Nanobody edits against a HicB-like antitoxin

The nanobody covers a surface of strands, loops and adjoining helix on a HicB-like antitoxin domain-containing protein from Lactobacillales. Leucine and tyrosine side chains lie there among several acidic ones.

Target sequence: MNPITKIWRRKMKKRLVVYPAIFDDSENKKGVYSVEFPDVPDALTYGNSLAEALDRAPEALGLSLYELENLPDPSDINDIRKKNPQAIVNLVSVDLEKIRLTVKVPYVRKNTTLPADIAQQAEERNINFSETLLEGLKQKLKP

Starting nanobody: QVQLQESGGGLVQAGGSLRLSCAASGNSFDTLTMGWYRQAPGKEREFVAAILPNGYSNYADSVKGRFTISRDNAKNTVYLQMNSLKPEDTAVYYCASATRRYWGQGTQVTVSS

Folding the sequences together gives this model.
């Protein structure tokens, strides 16, 4: 591997892990899913839809794991499904290196102004302004 | 930005009880998953309990049945009720948000035999 390719591959290094997660709306308003990981009990999150719960699950998993010296062994997903027949049980993957880099990135305050009607609608829907701005900037920053 | 302040630690005899509080200031406490962690001298920080905004909670096996996490969203406060305390529960207890970006300073719990 030549020196240039070696540098490139280091920048693209991944640390992928996979764990089963339980998605359950039985103790919430219908369609609001709690997400827990049997093997990673502090990796707890939720979503106001299944899609949101699925979207948030990798970050919750990664934040619990990225600093651990010894990772827990993942359970067999079929065993988890047998114990939870009325819940959705899926595998969730996350890149722990990506999580680690995200935690280390410093944040800066940026002031901005929005049309009042758009801001009010966003507040009514409980939209996080900073997260939305970051997501939009990331999309614009793609090559 | 969230600031977290633990309180309620102290010295207690084995078999006793203690209630920790974690007061949050700043943004949107009612949307955060909150947790308690502990660290004994010479050991890694370990998970104790976590609670979702809606009250759904989970515990480390070592504390199930003895500890109860709860929250009061109106007061921006998370609690840890610790019953049947053991010397092994001696540690500094930390409150944290689920993103691990916000940690309190910790409160010492010492359980004498």
């Amino acid at each position: 591997m030549n020196p240039i390719t070696k540098i490139w591959r280091r920048k693209m290094k991944k640390r992928l892990v996979v764990y089963p997660a339980i998605f359950d709306d039985s103790e919430n308003k219908k369609g609001v899913y709690s997400v827990e990981f049997p093997d990673v009990p502090d990796a707890l999150t939720y979503g106001n839809s299944l899609a949101e719960a699925l979207d948030r699950a990798p970050e919750a998993l990664g934040l619990s794991l990225y600093e651990l010296e010894n990772l827990p062994d993942p359970s067999d997903i079929n065993d988890i499904r047998k114990k939870n027949p009325q819940a959705i049980v899926n595998l969730v993957s996350v890149d722990l290196e990506k999580i680690r880099l995200t935690v280390k990135v410093p944040y800066v305050r940026k002031n901005t102004t929005l049309p009042a009607d758009i801001a009010q609608q966003a507040e009514e829907r409980n939209i996080n302004f900073s997260e939305t701005l970051l997501e939009g900037l990331k999309q614009k920053l793609k090559p | 930005q969230v600031q977290l302040q633990e309180s309620g630690g102290g010295l207690v005899q084995a078999g006793g009880s203690l209630r920790l509080s974690c007061a949050a200031s700043g943004n949107s406490f009612d949307t955060l998953t909150m947790g308690w962690y502990r660290q004994a001298p010479g050991k890694e920080r370990e998970f104790v309990a976590a609670i979702l905004p809606n009250g759904y909670s989970n515990y480390a096996d070592s504390v199930k049945g003895r500890f109860t996490i709860s929250r009061d969203n109106a007061k921006n406060t998370v609690y840890l009720q610790m019953n049947s305390l053991k010397p092994e529960d001696t540690a500094v207890y930390y409150c944290a948000s689920a993103t691990r970006r916000y940690w309190g300073q910790g409160t010492q719990v010492t359980v004498s035999s």

All structures and effects on binding described here come from computation, not experiment. Residues are numbered sequentially along each chain, without an antibody numbering scheme. The starting nanobody serves as the first lead.

Trial 1 changes asparagine 58 to proline in the binder's CDR2, where the asparagine hydrogen-bonds to the backbone of target Pro41. The edit is predicted to be damaging. The variant has no reliable placement on the target, but proline cannot donate a hydrogen bond and also restricts the backbone, and either could matter.

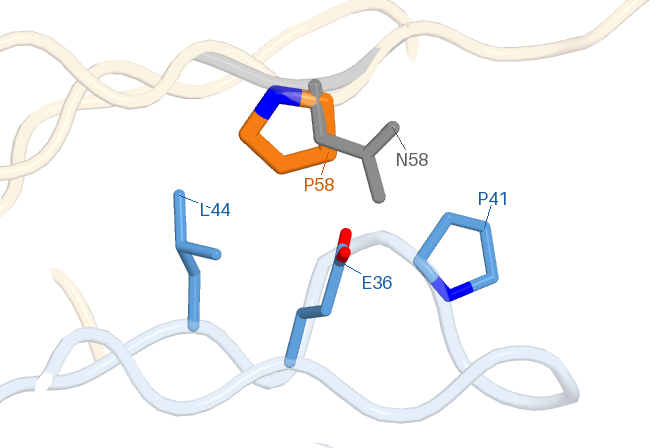
Asparagine 58 (gray) to proline (orange), with the variant laid onto the earlier pose near target Glu36, Pro41 and Leu44 (blue). Each close-up shows one of several predicted models, with close polar atoms joined by dashes; the text goes by what most predictions agree on, which may be fewer bonds.

Trial 2 changes phenylalanine 29 to tyrosine and leucine 32 to arginine in CDR1. Neither original residue touches the target consistently. The pair is predicted to be strongly advantageous, and this design becomes the current lead. Arg32 rests against target Tyr46 and the like-charged Arg56, while Tyr29 makes no lasting contact. The binder shifts: its Thr33 gains a hydrogen bond to the backbone of target Leu44, and its Thr99 and Arg100 pack against target Ser64. This reseating may explain the gain, which cannot be assigned to either edit alone.

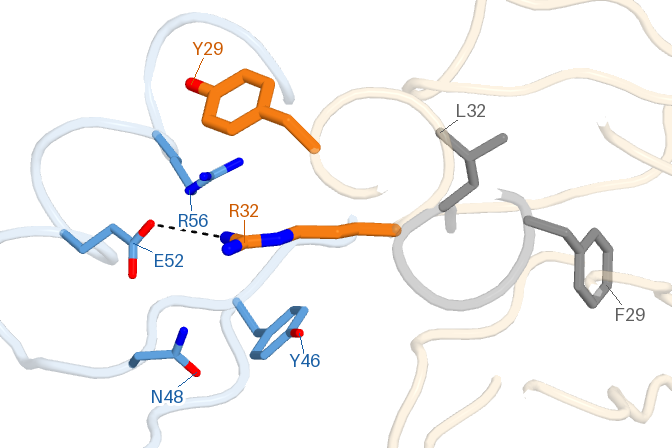
Leucine 32 to arginine and phenylalanine 29 to tyrosine, with target Tyr46, Asn48, Glu52 and Arg56.

Trial 3 changes proline 53 to glycine in CDR2. The proline lies against target Tyr46. This is predicted to be severely damaging, and no dependable binding arrangement emerges. Glycine offers the tyrosine ring no side chain and may also loosen the loop.

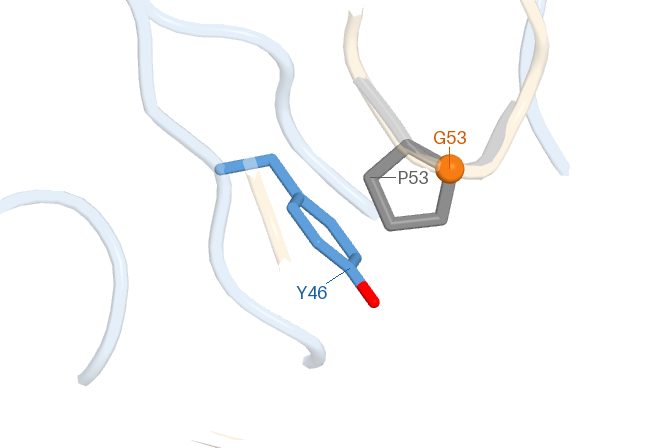
Proline 53 to glycine, laid onto the earlier pose beside target Tyr46.

Trial 4 changes threonine 99 to proline and arginine 100 to histidine in CDR3. Both original residues touch target Leu63 and Ser64, and the arginine forms salt bridges with target Asp42 and Glu67. Together the edits are predicted to be highly damaging. In a shifted pose, Pro99 keeps only Leu63, while His100 hydrogen-bonds to Asp42 and touches Ser64. Binder Arg101 also loses a salt bridge to target Glu59. Histidine, shorter and mostly neutral, probably cannot span both acids, though proline may also distort the loop.

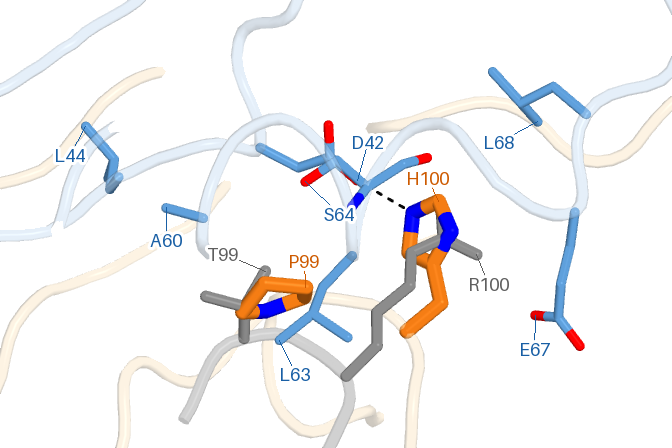
Threonine 99 to proline and arginine 100 to histidine, with target Asp42, Leu63, Ser64 and Glu67.

Trial 5 changes leucine 52 to phenylalanine and tyrosine 59 to isoleucine in CDR2. The leucine sits on target Leu44, Thr45 and Tyr46, while the tyrosine only grazes target Pro41. The combination is predicted to be very damaging, leaving the binder's position uncertain. A rigid ring may be too large against this strand, although the edit at 59 could contribute.

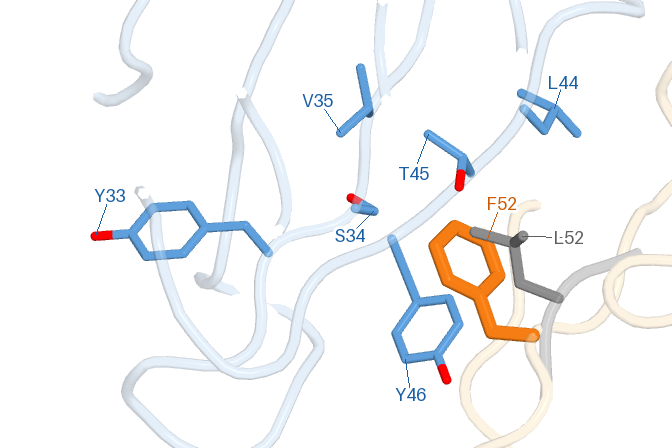
Leucine 52 to phenylalanine, with target Ser34, Leu44, Thr45 and Tyr46.

Trial 6 changes threonine 99 to isoleucine, where the threonine meets target Leu63 and Ser64. The edit is predicted to be advantageous and joins the current lead. Ile99 keeps both contacts and adds target Asp42 and Ala60, although binder Arg100 and Arg101 give up some interactions. Isoleucine branches like threonine but is larger and nonpolar, so it likely fills the space beside the helix better.

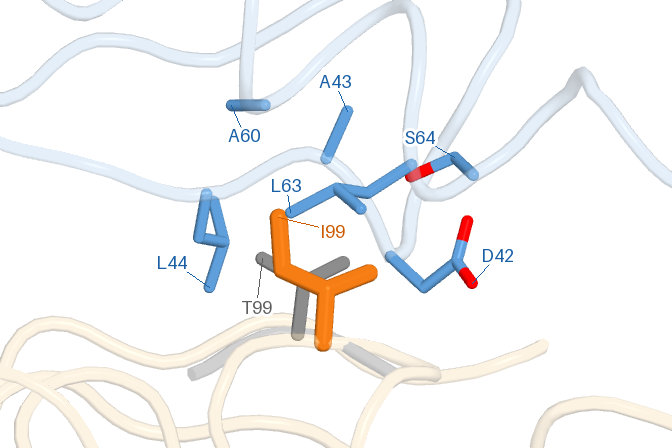
Threonine 99 to isoleucine, with target Asp42, Ala60, Leu63 and Ser64.

Trial 7 changes asparagine 58 to aspartate and isoleucine 99 to phenylalanine. The asparagine bonds to the backbone of target Pro41 and touches Leu44, and the isoleucine contacts target Asp42, Ala60, Leu63 and Ser64. These edits are predicted to be severely damaging, with no trustworthy pose to inspect. Aspartate lacks the amide donor and brings negative charge to an acidic surface, while phenylalanine may crowd the helix. Either could be responsible.

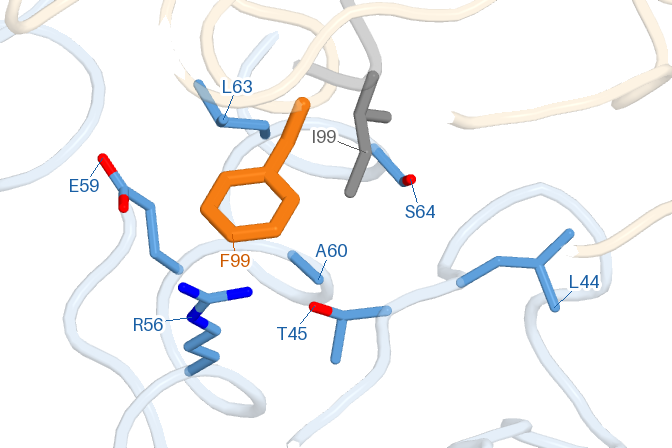
Isoleucine 99 to phenylalanine, with target Leu44, Ala60, Leu63 and Ser64.

Trial 8 changes tyrosine 56 to lysine in CDR2. The tyrosine covers target Ser34, Glu36 and Leu44 and hydrogen-bonds to Glu36. Lysine is predicted to be advantageous, and the current lead takes it on. It still touches Ser34 and forms a salt bridge with Glu36, while binder Thr33, Asn58 and Arg100 gain packing. The charge suits this site, but the benefit may come from shedding a bulky ring and letting the interface settle.

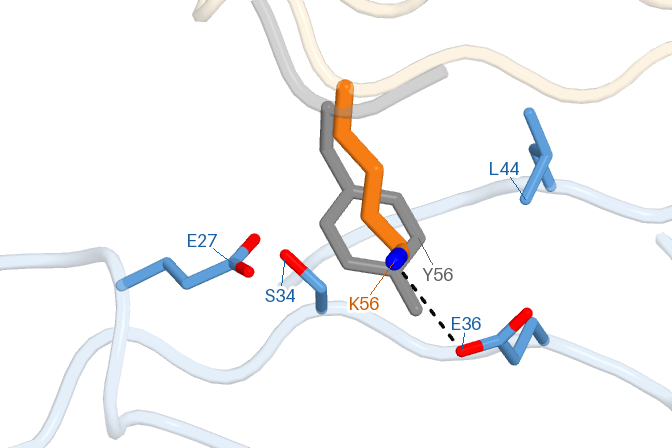
Tyrosine 56 to lysine, with target Glu27, Ser34, Glu36 and Leu44.

Trial 9 changes threonine 33 to serine in CDR1. The threonine presses against target Leu44 and hydrogen-bonds to its backbone. Removing this one methyl group is predicted to be highly damaging. Ser33 keeps the bond but loses the packing. Binder Asn58 also leaves Leu44, though Lys56 now reaches it, and binder Arg100 loses a backbone hydrogen bond with target Tyr66. The methyl probably helps seat the binder.

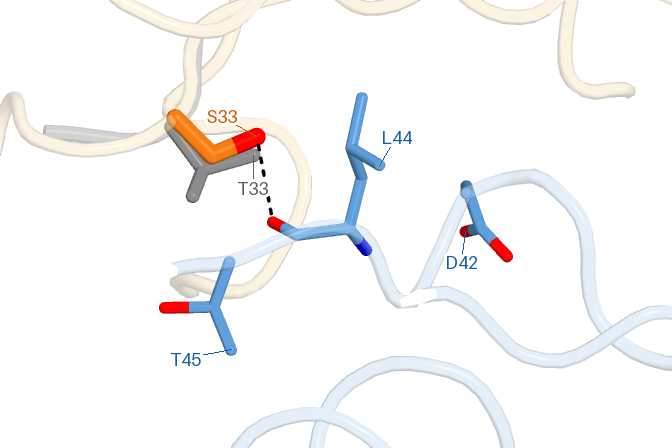
Threonine 33 to serine, with target Asp42, Leu44 and Thr45.

Trial 10 changes asparagine 58 to isoleucine. In the current lead, the asparagine touches target Pro41 and Leu44 and bonds to the Pro41 backbone. The edit is predicted to be strongly damaging. The binder moves, Ile58 lands on target Thr45, and binder Arg101 loses contact with target Glu59 and Leu63. Like proline and aspartate, isoleucine has no side-chain donor, which suggests that the hydrogen bond holds the binder in register.

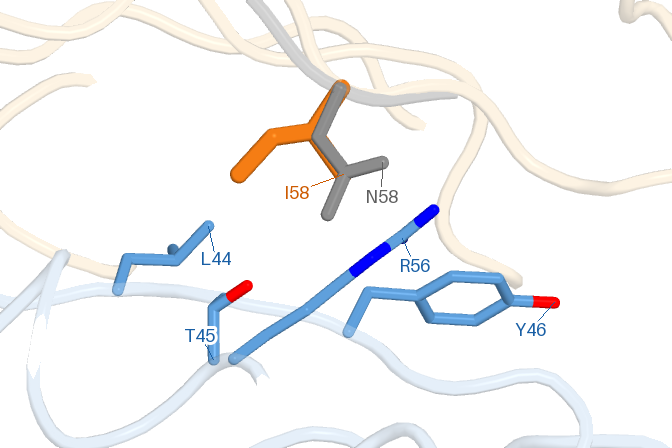
Asparagine 58 to isoleucine, with the old binder laid onto the new pose near target Leu44, Thr45, Tyr46 and Arg56.

Trial 11 changes arginine 32 to aspartate, where the arginine lies against target Tyr46 and Arg56. The charge reversal is predicted to be tolerated, with essentially no change, so the current lead stays. Asp32 retains Tyr46 and forms a salt bridge with Arg56. The contacts do not explain why trading repulsion for attraction brings no gain.

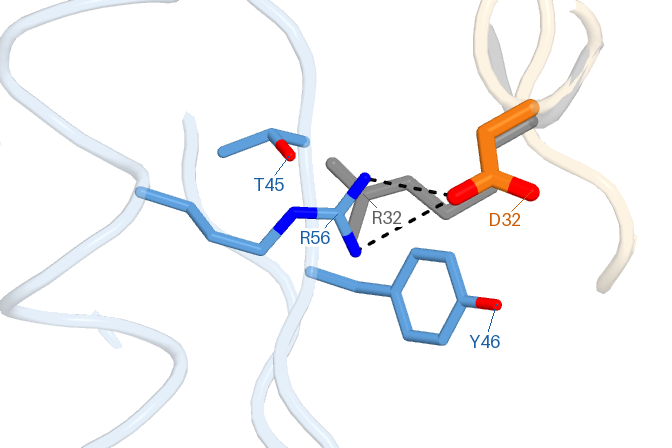
Arginine 32 to aspartate, with target Thr45, Tyr46 and Arg56.

Trial 12 changes lysine 56 to leucine. The lysine touches target Ser34 and pairs with Glu36. Leucine is predicted to be tolerated, about level with the current lead, and is not carried forward. It packs against Glu36, and binder Tyr29 reaches target Arg56. The salt bridge therefore seems dispensable, consistent with removal of the ring being the useful change at 56.

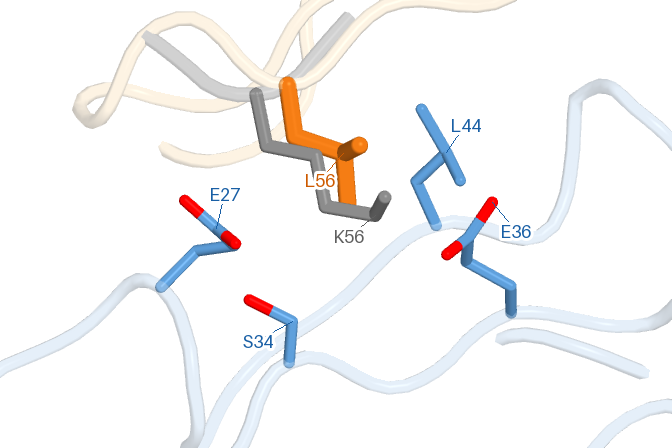
Lysine 56 to leucine, with target Glu27, Ser34, Glu36 and Leu44.

Trial 13 changes alanine 50 to glycine in CDR2 and arginine 100 to glycine in CDR3. The alanine brushes target Leu44. The arginine bridges target Asp42 and Glu67, packs against Leu63 and Ser64, and hydrogen-bonds with Ser64 and Tyr66. The pair is predicted to be severely damaging. Gly50 still brushes Leu44, but Gly100 holds no consistent contact. Losing the arginine's network is the likelier cause, though the edits are not tested separately.

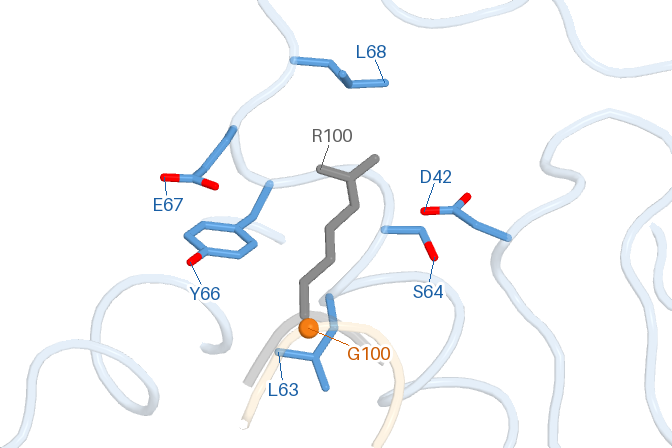
Arginine 100 to glycine, with target Asp42, Leu63, Ser64, Tyr66 and Glu67.

Trial 14 changes arginine 32 to alanine, at the contact with target Tyr46 and Arg56. This is predicted to be tolerated, making little difference, and the current lead keeps arginine. Ala32 scarcely reaches Tyr46, while binder Tyr29 packs against Arg56. Arginine itself appears unnecessary here, so the gain in trial 2 may owe more to Tyr29 or to removing leucine.

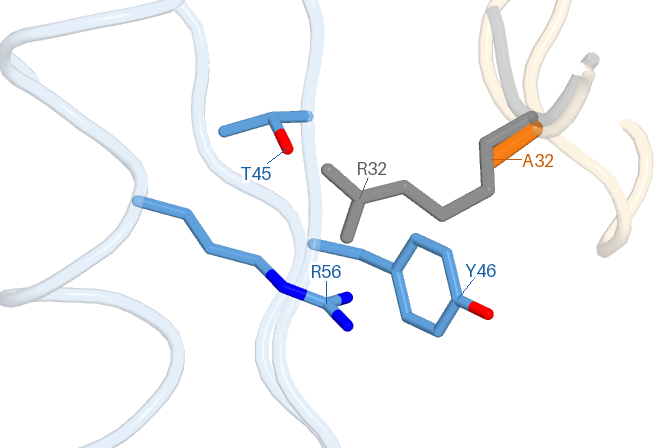
Arginine 32 to alanine, with target Thr45, Tyr46 and Arg56.

Trial 15 changes proline 53 to glutamate in CDR2 and alanine 98 to threonine in CDR3. The proline rests on target Tyr46, and the alanine skims target Leu63. The edits are predicted to be tolerated but neutral, leaving the current lead in place. Glu53 packs against Tyr46 and hydrogen-bonds to it, while Thr98 remains marginal. Set beside the glycine result, this suggests that having a side chain against Tyr46 matters more than proline's particular rigidity.

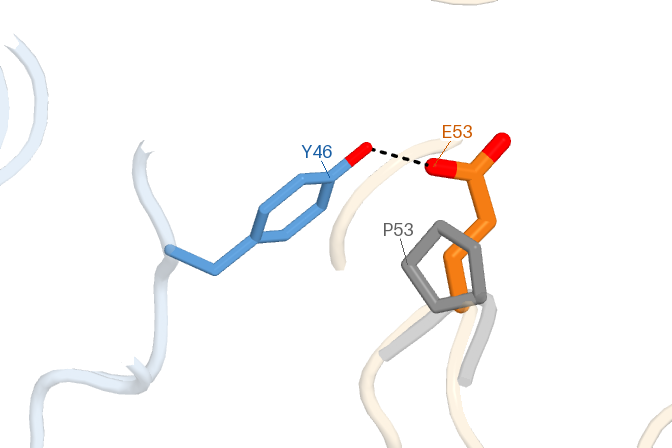
Proline 53 to glutamate, with target Tyr46.

The best design overall comes from trial 8. It carries phenylalanine 29 to tyrosine, leucine 32 to arginine, tyrosine 56 to lysine and threonine 99 to isoleucine. Together these are predicted to be strongly advantageous over the start. Its interface is modelled with confidence and includes a hydrogen bond from binder Tyr29 to target Glu59.

Final nanobody: QVQLQESGGGLVQAGGSLRLSCAASGNSYDTRTMGWYRQAPGKEREFVAAILPNGKSNYADSVKGRFTISRDNAKNTVYLQMNSLKPEDTAVYYCASAIRRYWGQGTQVTVSS

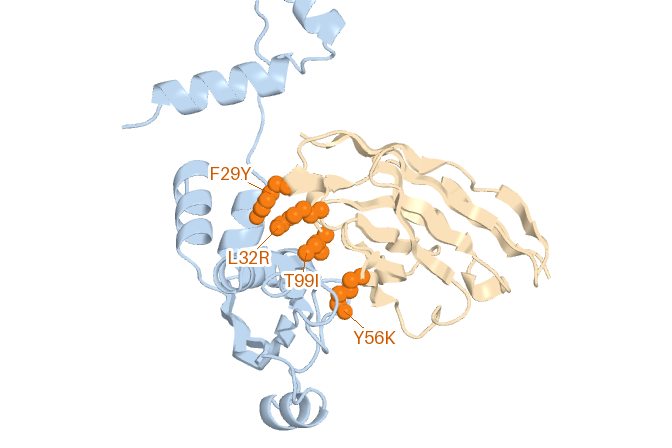
The whole final complex, with the target pale blue, the binder pale orange and the side chains that differ from the start as orange spheres.

The predictions favor a binder that fits closely along target Pro41 to Tyr46 and reaches the neighboring helix. On the binder, that means threonine at 33 against target Leu44, asparagine at 58 donating to the target backbone, a medium-sized nonpolar residue such as isoleucine at 99, and a side chain at 53 that reaches target Tyr46. Leucine at 52 and arginine at 100, the latter spanning target Asp42 and Glu67, also appear important, though that evidence comes from paired edits. Framework Tyr37 and Phe47 contact the target's Pro41 and Asp42 loop but are untested.

Binder position 32 accepts arginine, aspartate or alanine, and 56 does about equally well with lysine or leucine, so an extra salt bridge at either gives no clear predicted benefit. The predictions argue against serine at 33, glycine at 53 and loss of the amide at 58. Less certainly, they also disfavor phenylalanine at 52 or 99, proline at 99, and a shorter, uncharged residue at 100.